Q: The target is a bacterial four helix bundle protein: MPEKKSYPPQEKIDLYDKLIASIPEIERKGDTVPYTSLGGNMFTQMNKSGSVGLRLSKAEREKFIEKYSTQLLETYNTVLKEYVCVPDDLLQRTDELKQYLALSLEYAKTLKPKPTTKKK

The starting binder is a nanobody, numbered sequentially along its chain: QVQLQESGGGLVQAGGSLRLSCAASGFTSDTYLNGWYRQAPGKEREFVAWILSRGNTFYADSVKGRFTISRDNAKNTVYLQMNSLKPEDTAVYYCARIAFTGGDSEEYWGQGTQVTVSS

Predicted complex (target, then binder):
């Protein structure tokens, strides 16, 4: 990150943190670029431009994209096939968005755990 | 055969209470979200309450403090305790479950139970 311009805006980080805190069982991770994971599987993230992605089941992902006229999250030149991009106006509405966070969390519980060597 | 069956609806005076039950059968023990929705005549179905697999609960603003969702996993039954009922709570109440797999999810609904709150 040569010019530091890739860091998310702090106001979007604050909104993301408000969202994650709305479901206490979720462990918030990351420092400057936040994310959440369960059993080694990431299920929410913010990219360096400040876009928030929620990993959803196929059925819920398709409904979300249609309802909010949004798209899959993109990072660099890669479309993240399981992550919907949260529109900025929806990020402002924590009570509405937390329902989708709950769907993302429950979906993540079904994913096969991935071993990690960094624990402890 | 997967089934959700609501019970406990009925006619009640304003200020009264009802307890709805939703018995689930045919489901295996997997990850799921349980919820209650309601639909008044001429209105869209609306969210009332969810309970997540580890017991976190969510409520619509219109019912917070009056309704309580709970679950008895041994009986595979979800409850909605409705207190301080108002005429605007009159609706058909639906139990729902979203069952999650590693690749997808599937939504299941009960047949509904009528709740009528007279003024």
């Amino acid at each position: 990150m040569p010019e530091k311009k890739s860091y998310p805006p702090q106001e979007k980080i604050d909104l993301y943190d408000k969202l994650i805190a709305s479901i206490p069982e979720i462990e918030r991770k990351g420092d400057t670029v936040p994310y959440t994971s369960l059993g080694g599987n990431m299920f929410t993230q913010m990219n360096k431009s400040g876009s928030v992605g929620l990993r959803l089941s196929k059925a819920e992902r398709e409904k979300f994209i249609e309802k909010y006229s949004t798209q899959l999250l993109e990072t660099y030149n890669t479309v993240l096939k399981e992550y919907v991009c949260v529109p900025d106006d929806l990020l402002q509405r924590t009570d509405e968005l937390k329902q989708y966070l709950a769907l993302s969390l429950e979906y993540a519980k079904t994913l096969k755990p991935k071993p990690t060597t960094k624990k402890k | 055969q997967v089934q959700l069956q609501e019970s406990g609806g009925g006619l009640v005076q304003a200020g009264g209470s009802l307890r709805l039950s939703c018995a689930a059968s045919g489901f295996t023990s997997d990850t799921y979200l349980n919820g209650w929705y309601r639909q008044a005549p001429g209105k869209e179905r609306e969210f009332v309450a969810w309970i997540l697999s580890r017991g976190n609960t969510f409520y619509a603003d219109s019912v917070k403090g009056r309704f309580t969702i709970s679950r008895d996993n041994a009986k595979n039954t979800v409850y909605l305790q409705m207190n301080s009922l108002k005429p605007e709570d009159t609706a058909v109440y639906y139990c729902a479950r979203i069952a999650f797999t590693g690749g997808d999810s599937e939504e299941y609904w009960g047949q509904g139970t009528q709740v009528t709150v007279s003024s």

A: All structures and outcomes here are computed predictions, with no experimental check.

Q: Is L33I, in the binder's CDR1, expected to increase affinity?

A: No, a large decrease is expected. L33 only grazes target L103, yet with isoleucine the binder cannot be placed confidently. That slight contact doesn't explain the loss.

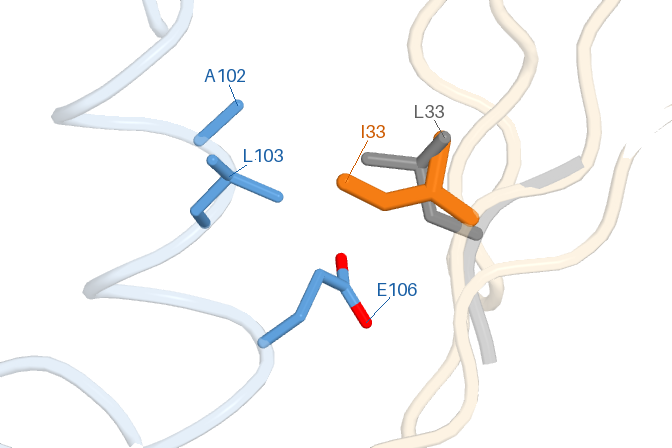
L33I is overlaid on the earlier pose, with the old side chain gray, the new one orange, and target A102, L103 and E106 blue. Only one of the repeated predictions is pictured each time, with dashes for its possible hydrogen bonds; the discussion ignores those that don't recur across predictions.

Q: Does N56T, in CDR2, bring stronger binding?

A: Yes, stronger binding is predicted, and N56T enters the baseline. Both side chains hydrogen-bond to target E25, while binder G102 loses a backbone bond to target T110, so the contacts leave the gain unexplained.

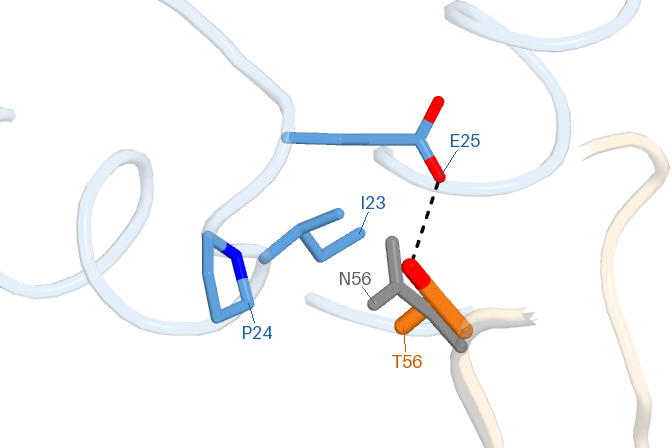
N56T is shown with target I23, P24 and E25.

Q: Is the CDR3 variant S105G worth synthesizing for tighter binding?

A: No, it is predicted to bind far worse. Glycine lacks the hydroxyl that bonds to target S57, and only brushes S57 and A59. Binder D104 gains bonds to target S57 and K58, apparently without compensating.

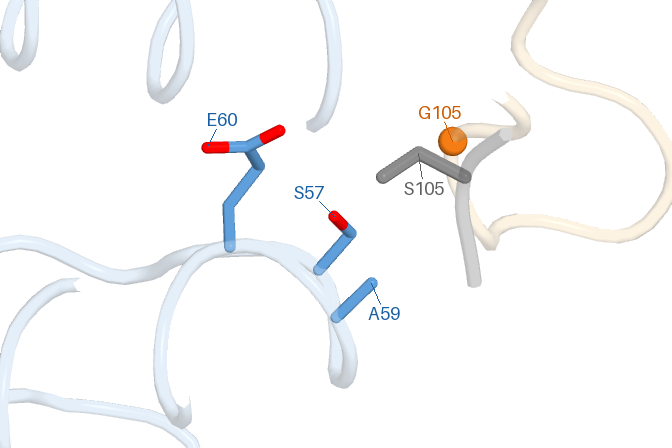
S105G is shown with target S57, A59 and E60.

Q: Does the neighboring replacement D104Y strengthen or weaken the complex?

A: It greatly weakens the modelled complex. Aspartate hydrogen-bonds to the backbone of target A59, whereas tyrosine just skims target S57. A short hydrogen-bond acceptor probably fits here better than a bulky ring.

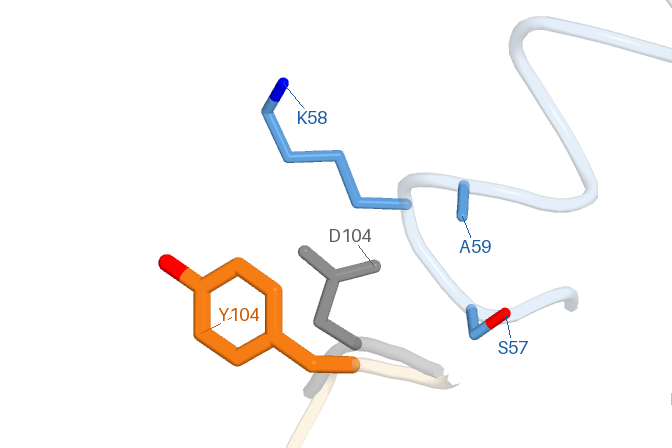
D104Y is shown with target S57, K58 and A59.

Q: Does F58Y/G103L bind less well than the baseline?

A: Yes, far less well in the prediction, with no reliable placement. In the baseline, CDR2's F58 rests against target I23, K98 and A102, and CDR3's G103 bonds backbone to backbone with target K58. Either replacement could be responsible.

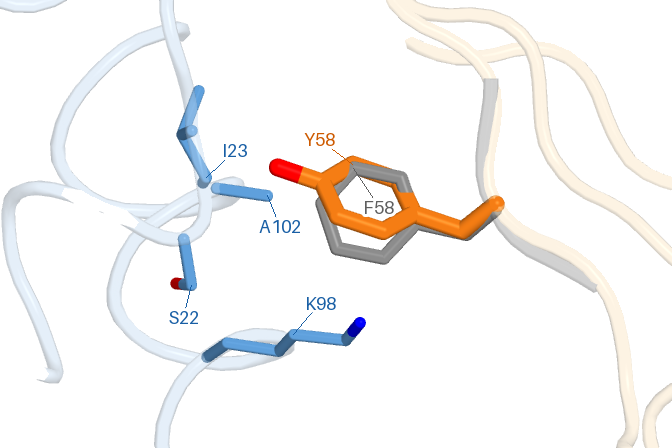
F58Y is overlaid on the earlier pose beside target I23, K98 and A102.

Q: Quick check on T56Q: gain, loss, or wash?

A: A predicted loss. The longer glutamine lies against target I23 and P24 but gives up threonine's hydrogen bond to E25, which may be the more useful contact.

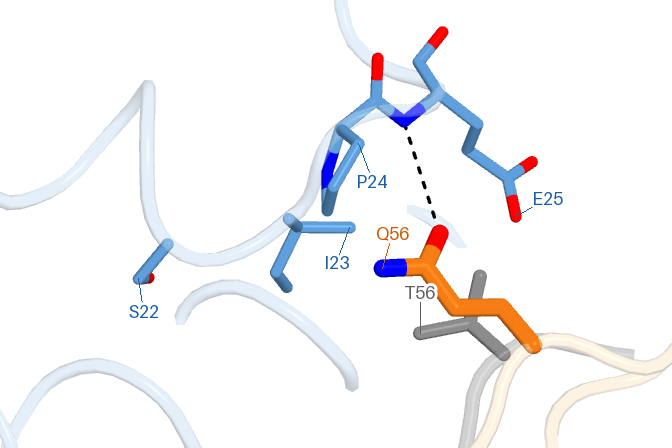
T56Q is shown with target I23, P24 and E25.

Q: Should F58N increase affinity?

A: No, a steep decrease is expected, and the binding mode becomes uncertain. Small, polar asparagine probably cannot replace the ring that covers target I23, K98 and A102.

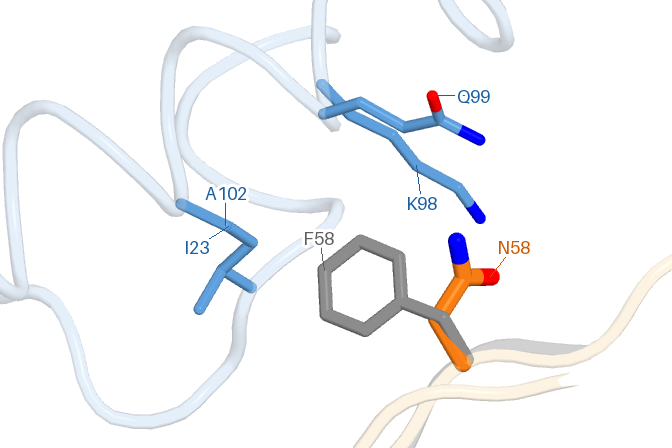
F58N is overlaid on the earlier pose beside target I23, K98 and A102.

Q: Does L52N, in CDR2, make binding stronger?

A: No, predicted binding weakens sharply, leaving no dependable pose. Leucine sits against A102 and E106 on a target helix, a spot that seems to need a nonpolar side chain.

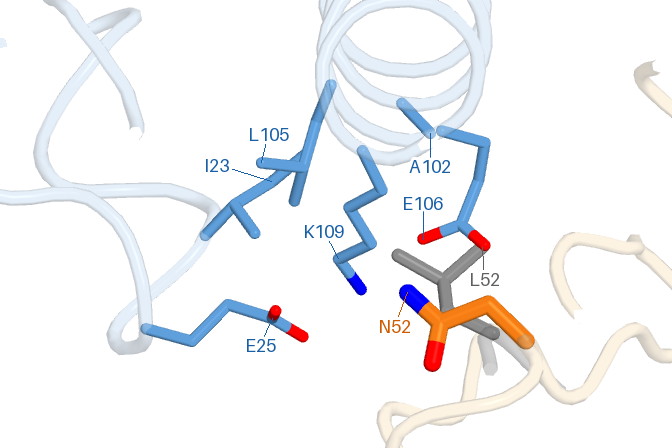
L52N is overlaid on the earlier pose beside target A102 and E106.

Q: Is E107D, in CDR3, worth making for tighter binding?

A: Probably not; predicted binding is about the same, so E107 stays. Either acid forms a salt bridge with target K63 and sits near the like-charged target E60.

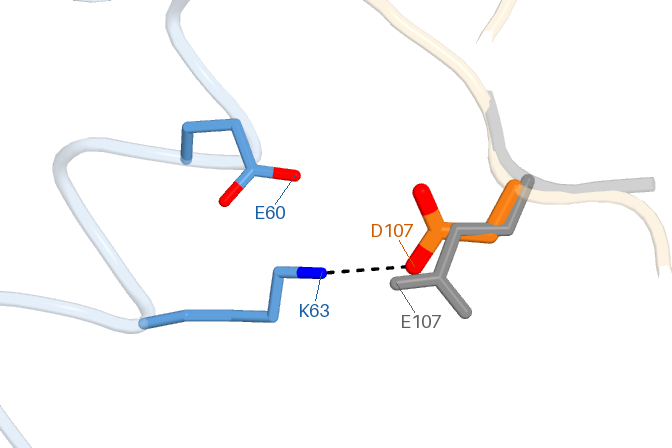
E107D is shown with target E60 and K63.

Q: Does L52Q strengthen or weaken the complex?

A: It is predicted to weaken it severely, and no trustworthy pose emerges. Glutamine is longer than asparagine but still polar, again suggesting that leucine's nonpolar contact with target A102 matters.

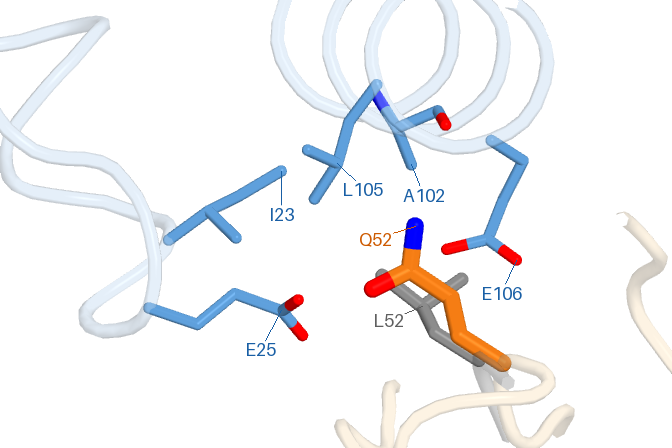
L52Q is overlaid on the earlier pose beside target A102 and E106.

Q: Does the CDR2 variant R54G bind less well than the baseline?

A: No, it is predicted to bind better, and R54G joins N56T in the baseline. Arginine presses against target K109, bringing two positive charges together. Glycine hardly reaches target E25 or K109, so it plausibly helps by removing repulsion.

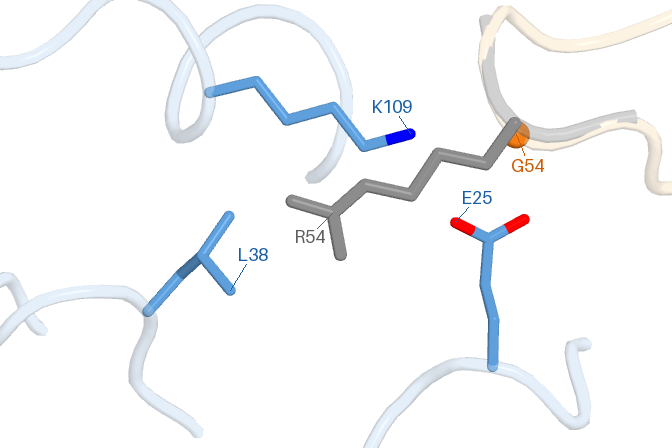
R54G is shown with target E25, L38 and K109.

Q: T31S, in CDR1: gain, loss, or wash?

A: A predicted wash, so T31 stays. Threonine's contact with target T110 gives way to serine's hydrogen bonds with the backbone and side chain of target E106, apparently an even trade.

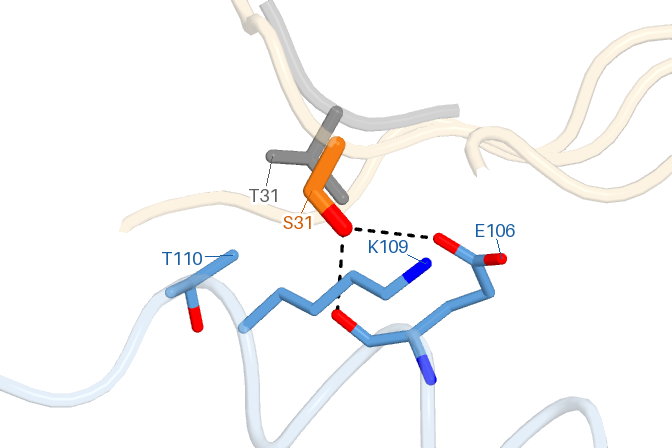
T31S is shown with target E106, K109 and T110.

Q: Is L33N expected to raise affinity?

A: No, a large drop is expected. Both residues touch target E106, but binder F100 shifts from target L103 toward T110, and binder T31 loses T110. The polar replacement may unsettle its neighbors' packing.

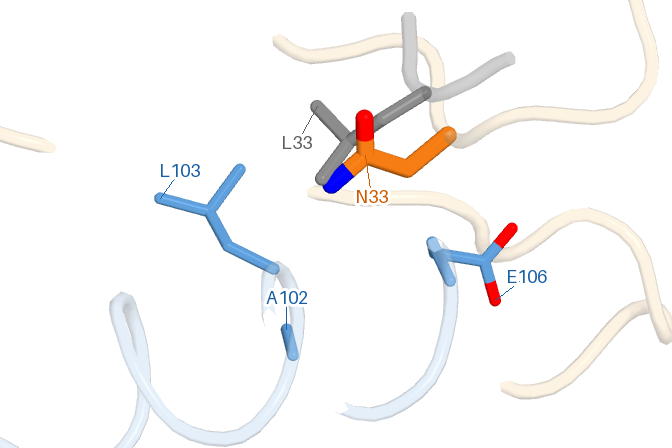
L33N is shown with target A102, L103 and E106.

Q: Does F100M/D104N, in CDR3, bring stronger binding?

A: No, computed binding weakens. Methionine keeps target Y107 and adds T110, but loses the ring's contacts with L103 and E106. Asparagine bonds to the backbone of target K58 as well as A59, while binder G103 loses its bond to K58. The replacements' effects cannot be separated.

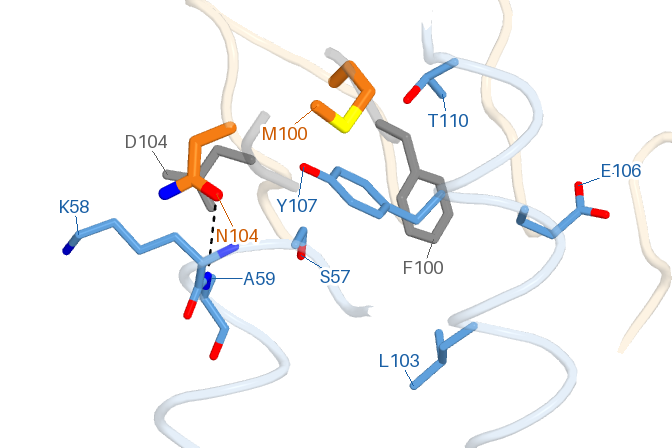
F100M/D104N is shown with target K58, A59, L103, E106, Y107 and T110.

Q: Is L52V worth synthesizing for a tighter binder?

A: No, it is expected to bind much worse. Valine touches target E106 instead of A102, and binder F58 loses contact with target Q99. Being nonpolar seems insufficient without leucine's reach and shape.

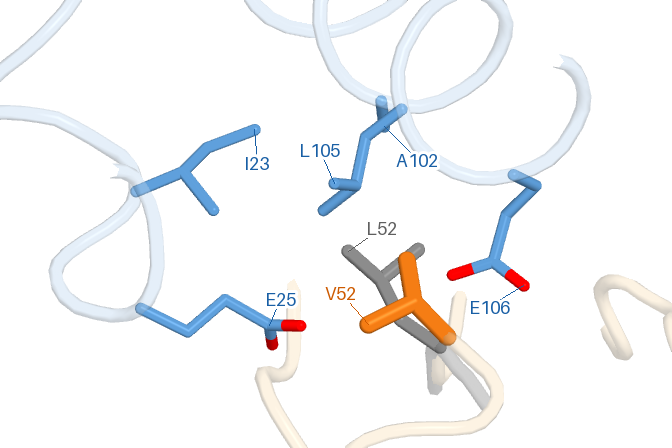
L52V is shown with target A102, L105 and E106.

Q: Does S53T/F58E, in CDR2, strengthen or weaken the complex?

A: It greatly weakens the predicted complex, which has no convincing arrangement. Baseline S53 hydrogen-bonds to target E106 and K109, and F58 covers target I23, K98, Q99 and A102. Losing the ring would fit the F58N result, though threonine may contribute.

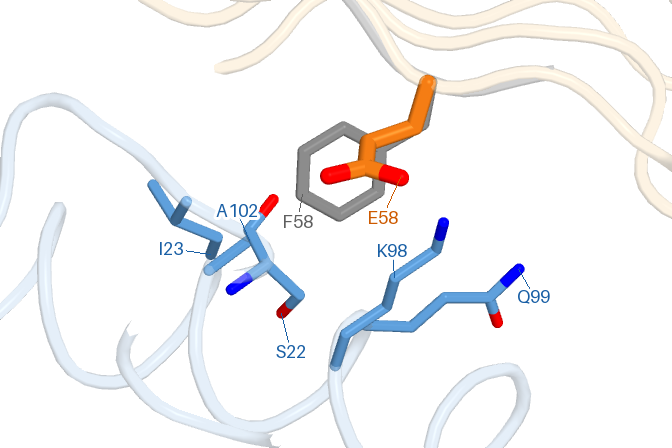
F58E is overlaid on the earlier pose beside target I23, K98, Q99 and A102.

Q: Does S53D/G103L bind less well than the baseline?

A: Yes, predicted binding is far poorer. Aspartate keeps the backbone bond to target E106, but loses serine's side-chain bonds and puts a negative charge beside that glutamate. The new leucine retains glycine's backbone bond to target K58, while binder F100 loses target L103. Repulsion is plausible, but neither replacement is tested alone.

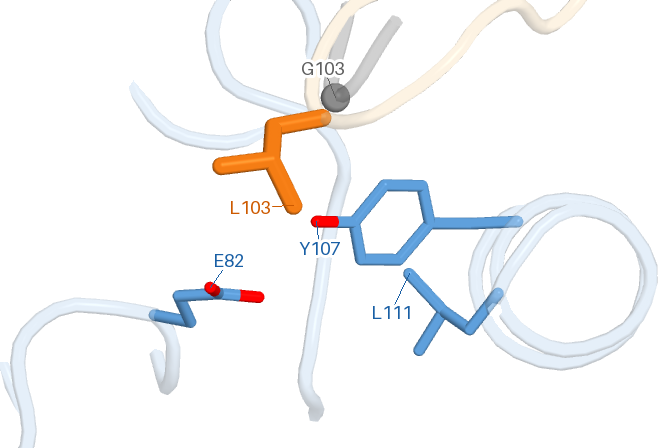
G103L is shown with target E82, Y107 and L111.

Q: G54A/F100E: gain, loss, or wash?

A: A large predicted loss, with no credible pose. G54 makes little contact, whereas F100 lies against target L103, E106 and Y107. Swapping that ring for an acid near E106 is a likely cause, although alanine cannot be cleared.

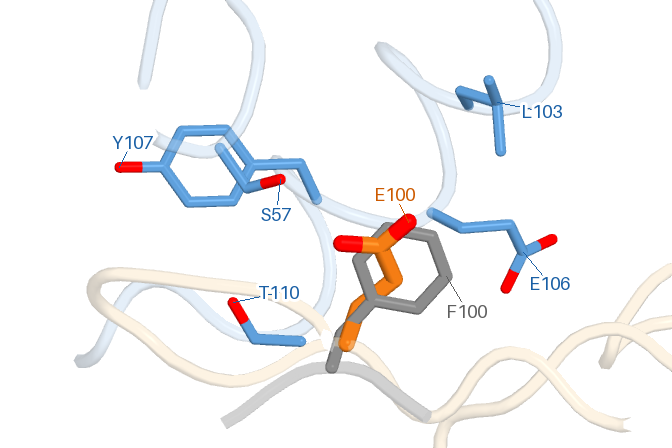
F100E is shown with target L103, E106 and Y107.

Q: Is L33I/F100W expected to increase affinity?

A: Yes, an increase is expected, and both enter the baseline. Isoleucine touches target A102 as well as E106. The larger tryptophan keeps target L103, E106 and Y107, adds T110, and hydrogen-bonds to S57.

Nearby, binder I98 meets target L103, and binder D104 and S105 gain bonds to target K58 and E60 respectively, while binder G103 loses its bond to K58. Neither replacement can take sole credit. L33I alone fares badly in the starting design, so its effect seems to depend on its surroundings.

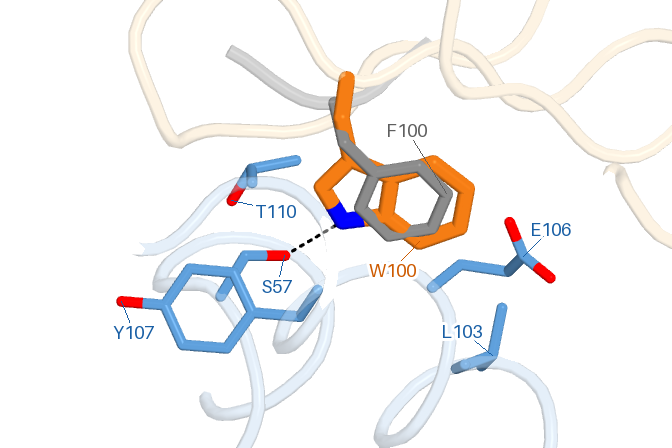
F100W is shown with target S57, L103, E106, Y107 and T110.

Q: Which design is best overall?

A: L33I/R54G/N56T/F100W, which has a confidently modelled interface and is predicted to bind far better than the start.

Its sequence is: QVQLQESGGGLVQAGGSLRLSCAASGFTSDTYINGWYRQAPGKEREFVAWILSGGTTFYADSVKGRFTISRDNAKNTVYLQMNSLKPEDTAVYYCARIAWTGGDSEEYWGQGTQVTVSS

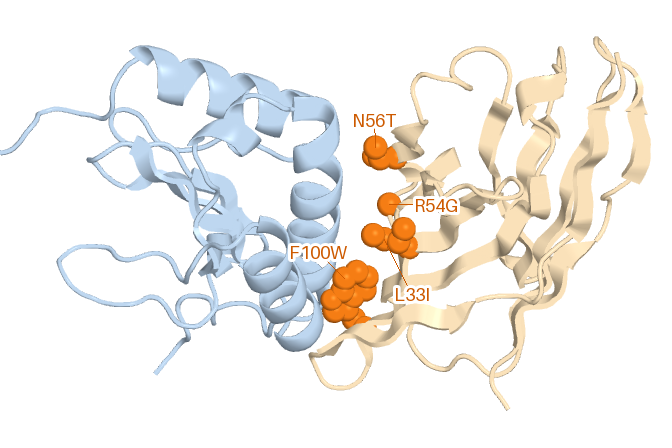
The final complex shows the target in pale blue, the binder in pale orange, and side chains differing from the start as orange spheres.

Q: What does this target want from a binder?

A: The predictions favor aromatic and nonpolar side chains along the target's helical face from K98 to T110. Binder W50, F58 and W100 supply the rings, and L52 rests on target A102. Isoleucine at binder position 33 is favored only in the variant that also has W100.

Around that patch, they favor compact polar groups: binder S53 for target E106 and K109, T56 for target E25, D104 for the target backbone at K58 and A59, and S105 for target S57 and E60. Either acid at binder position 107 pairs with target K63, and glycine at 54 is preferred to arginine beside target K109.

They disfavor polar or shorter residues at binder position 52, asparagine at 33 or 58, glutamine at 56, tyrosine at 104 and glycine at 105. Variants that remove the ring at 100, replace S53 or put leucine at 103 also fare worse, though that evidence comes only from paired replacements.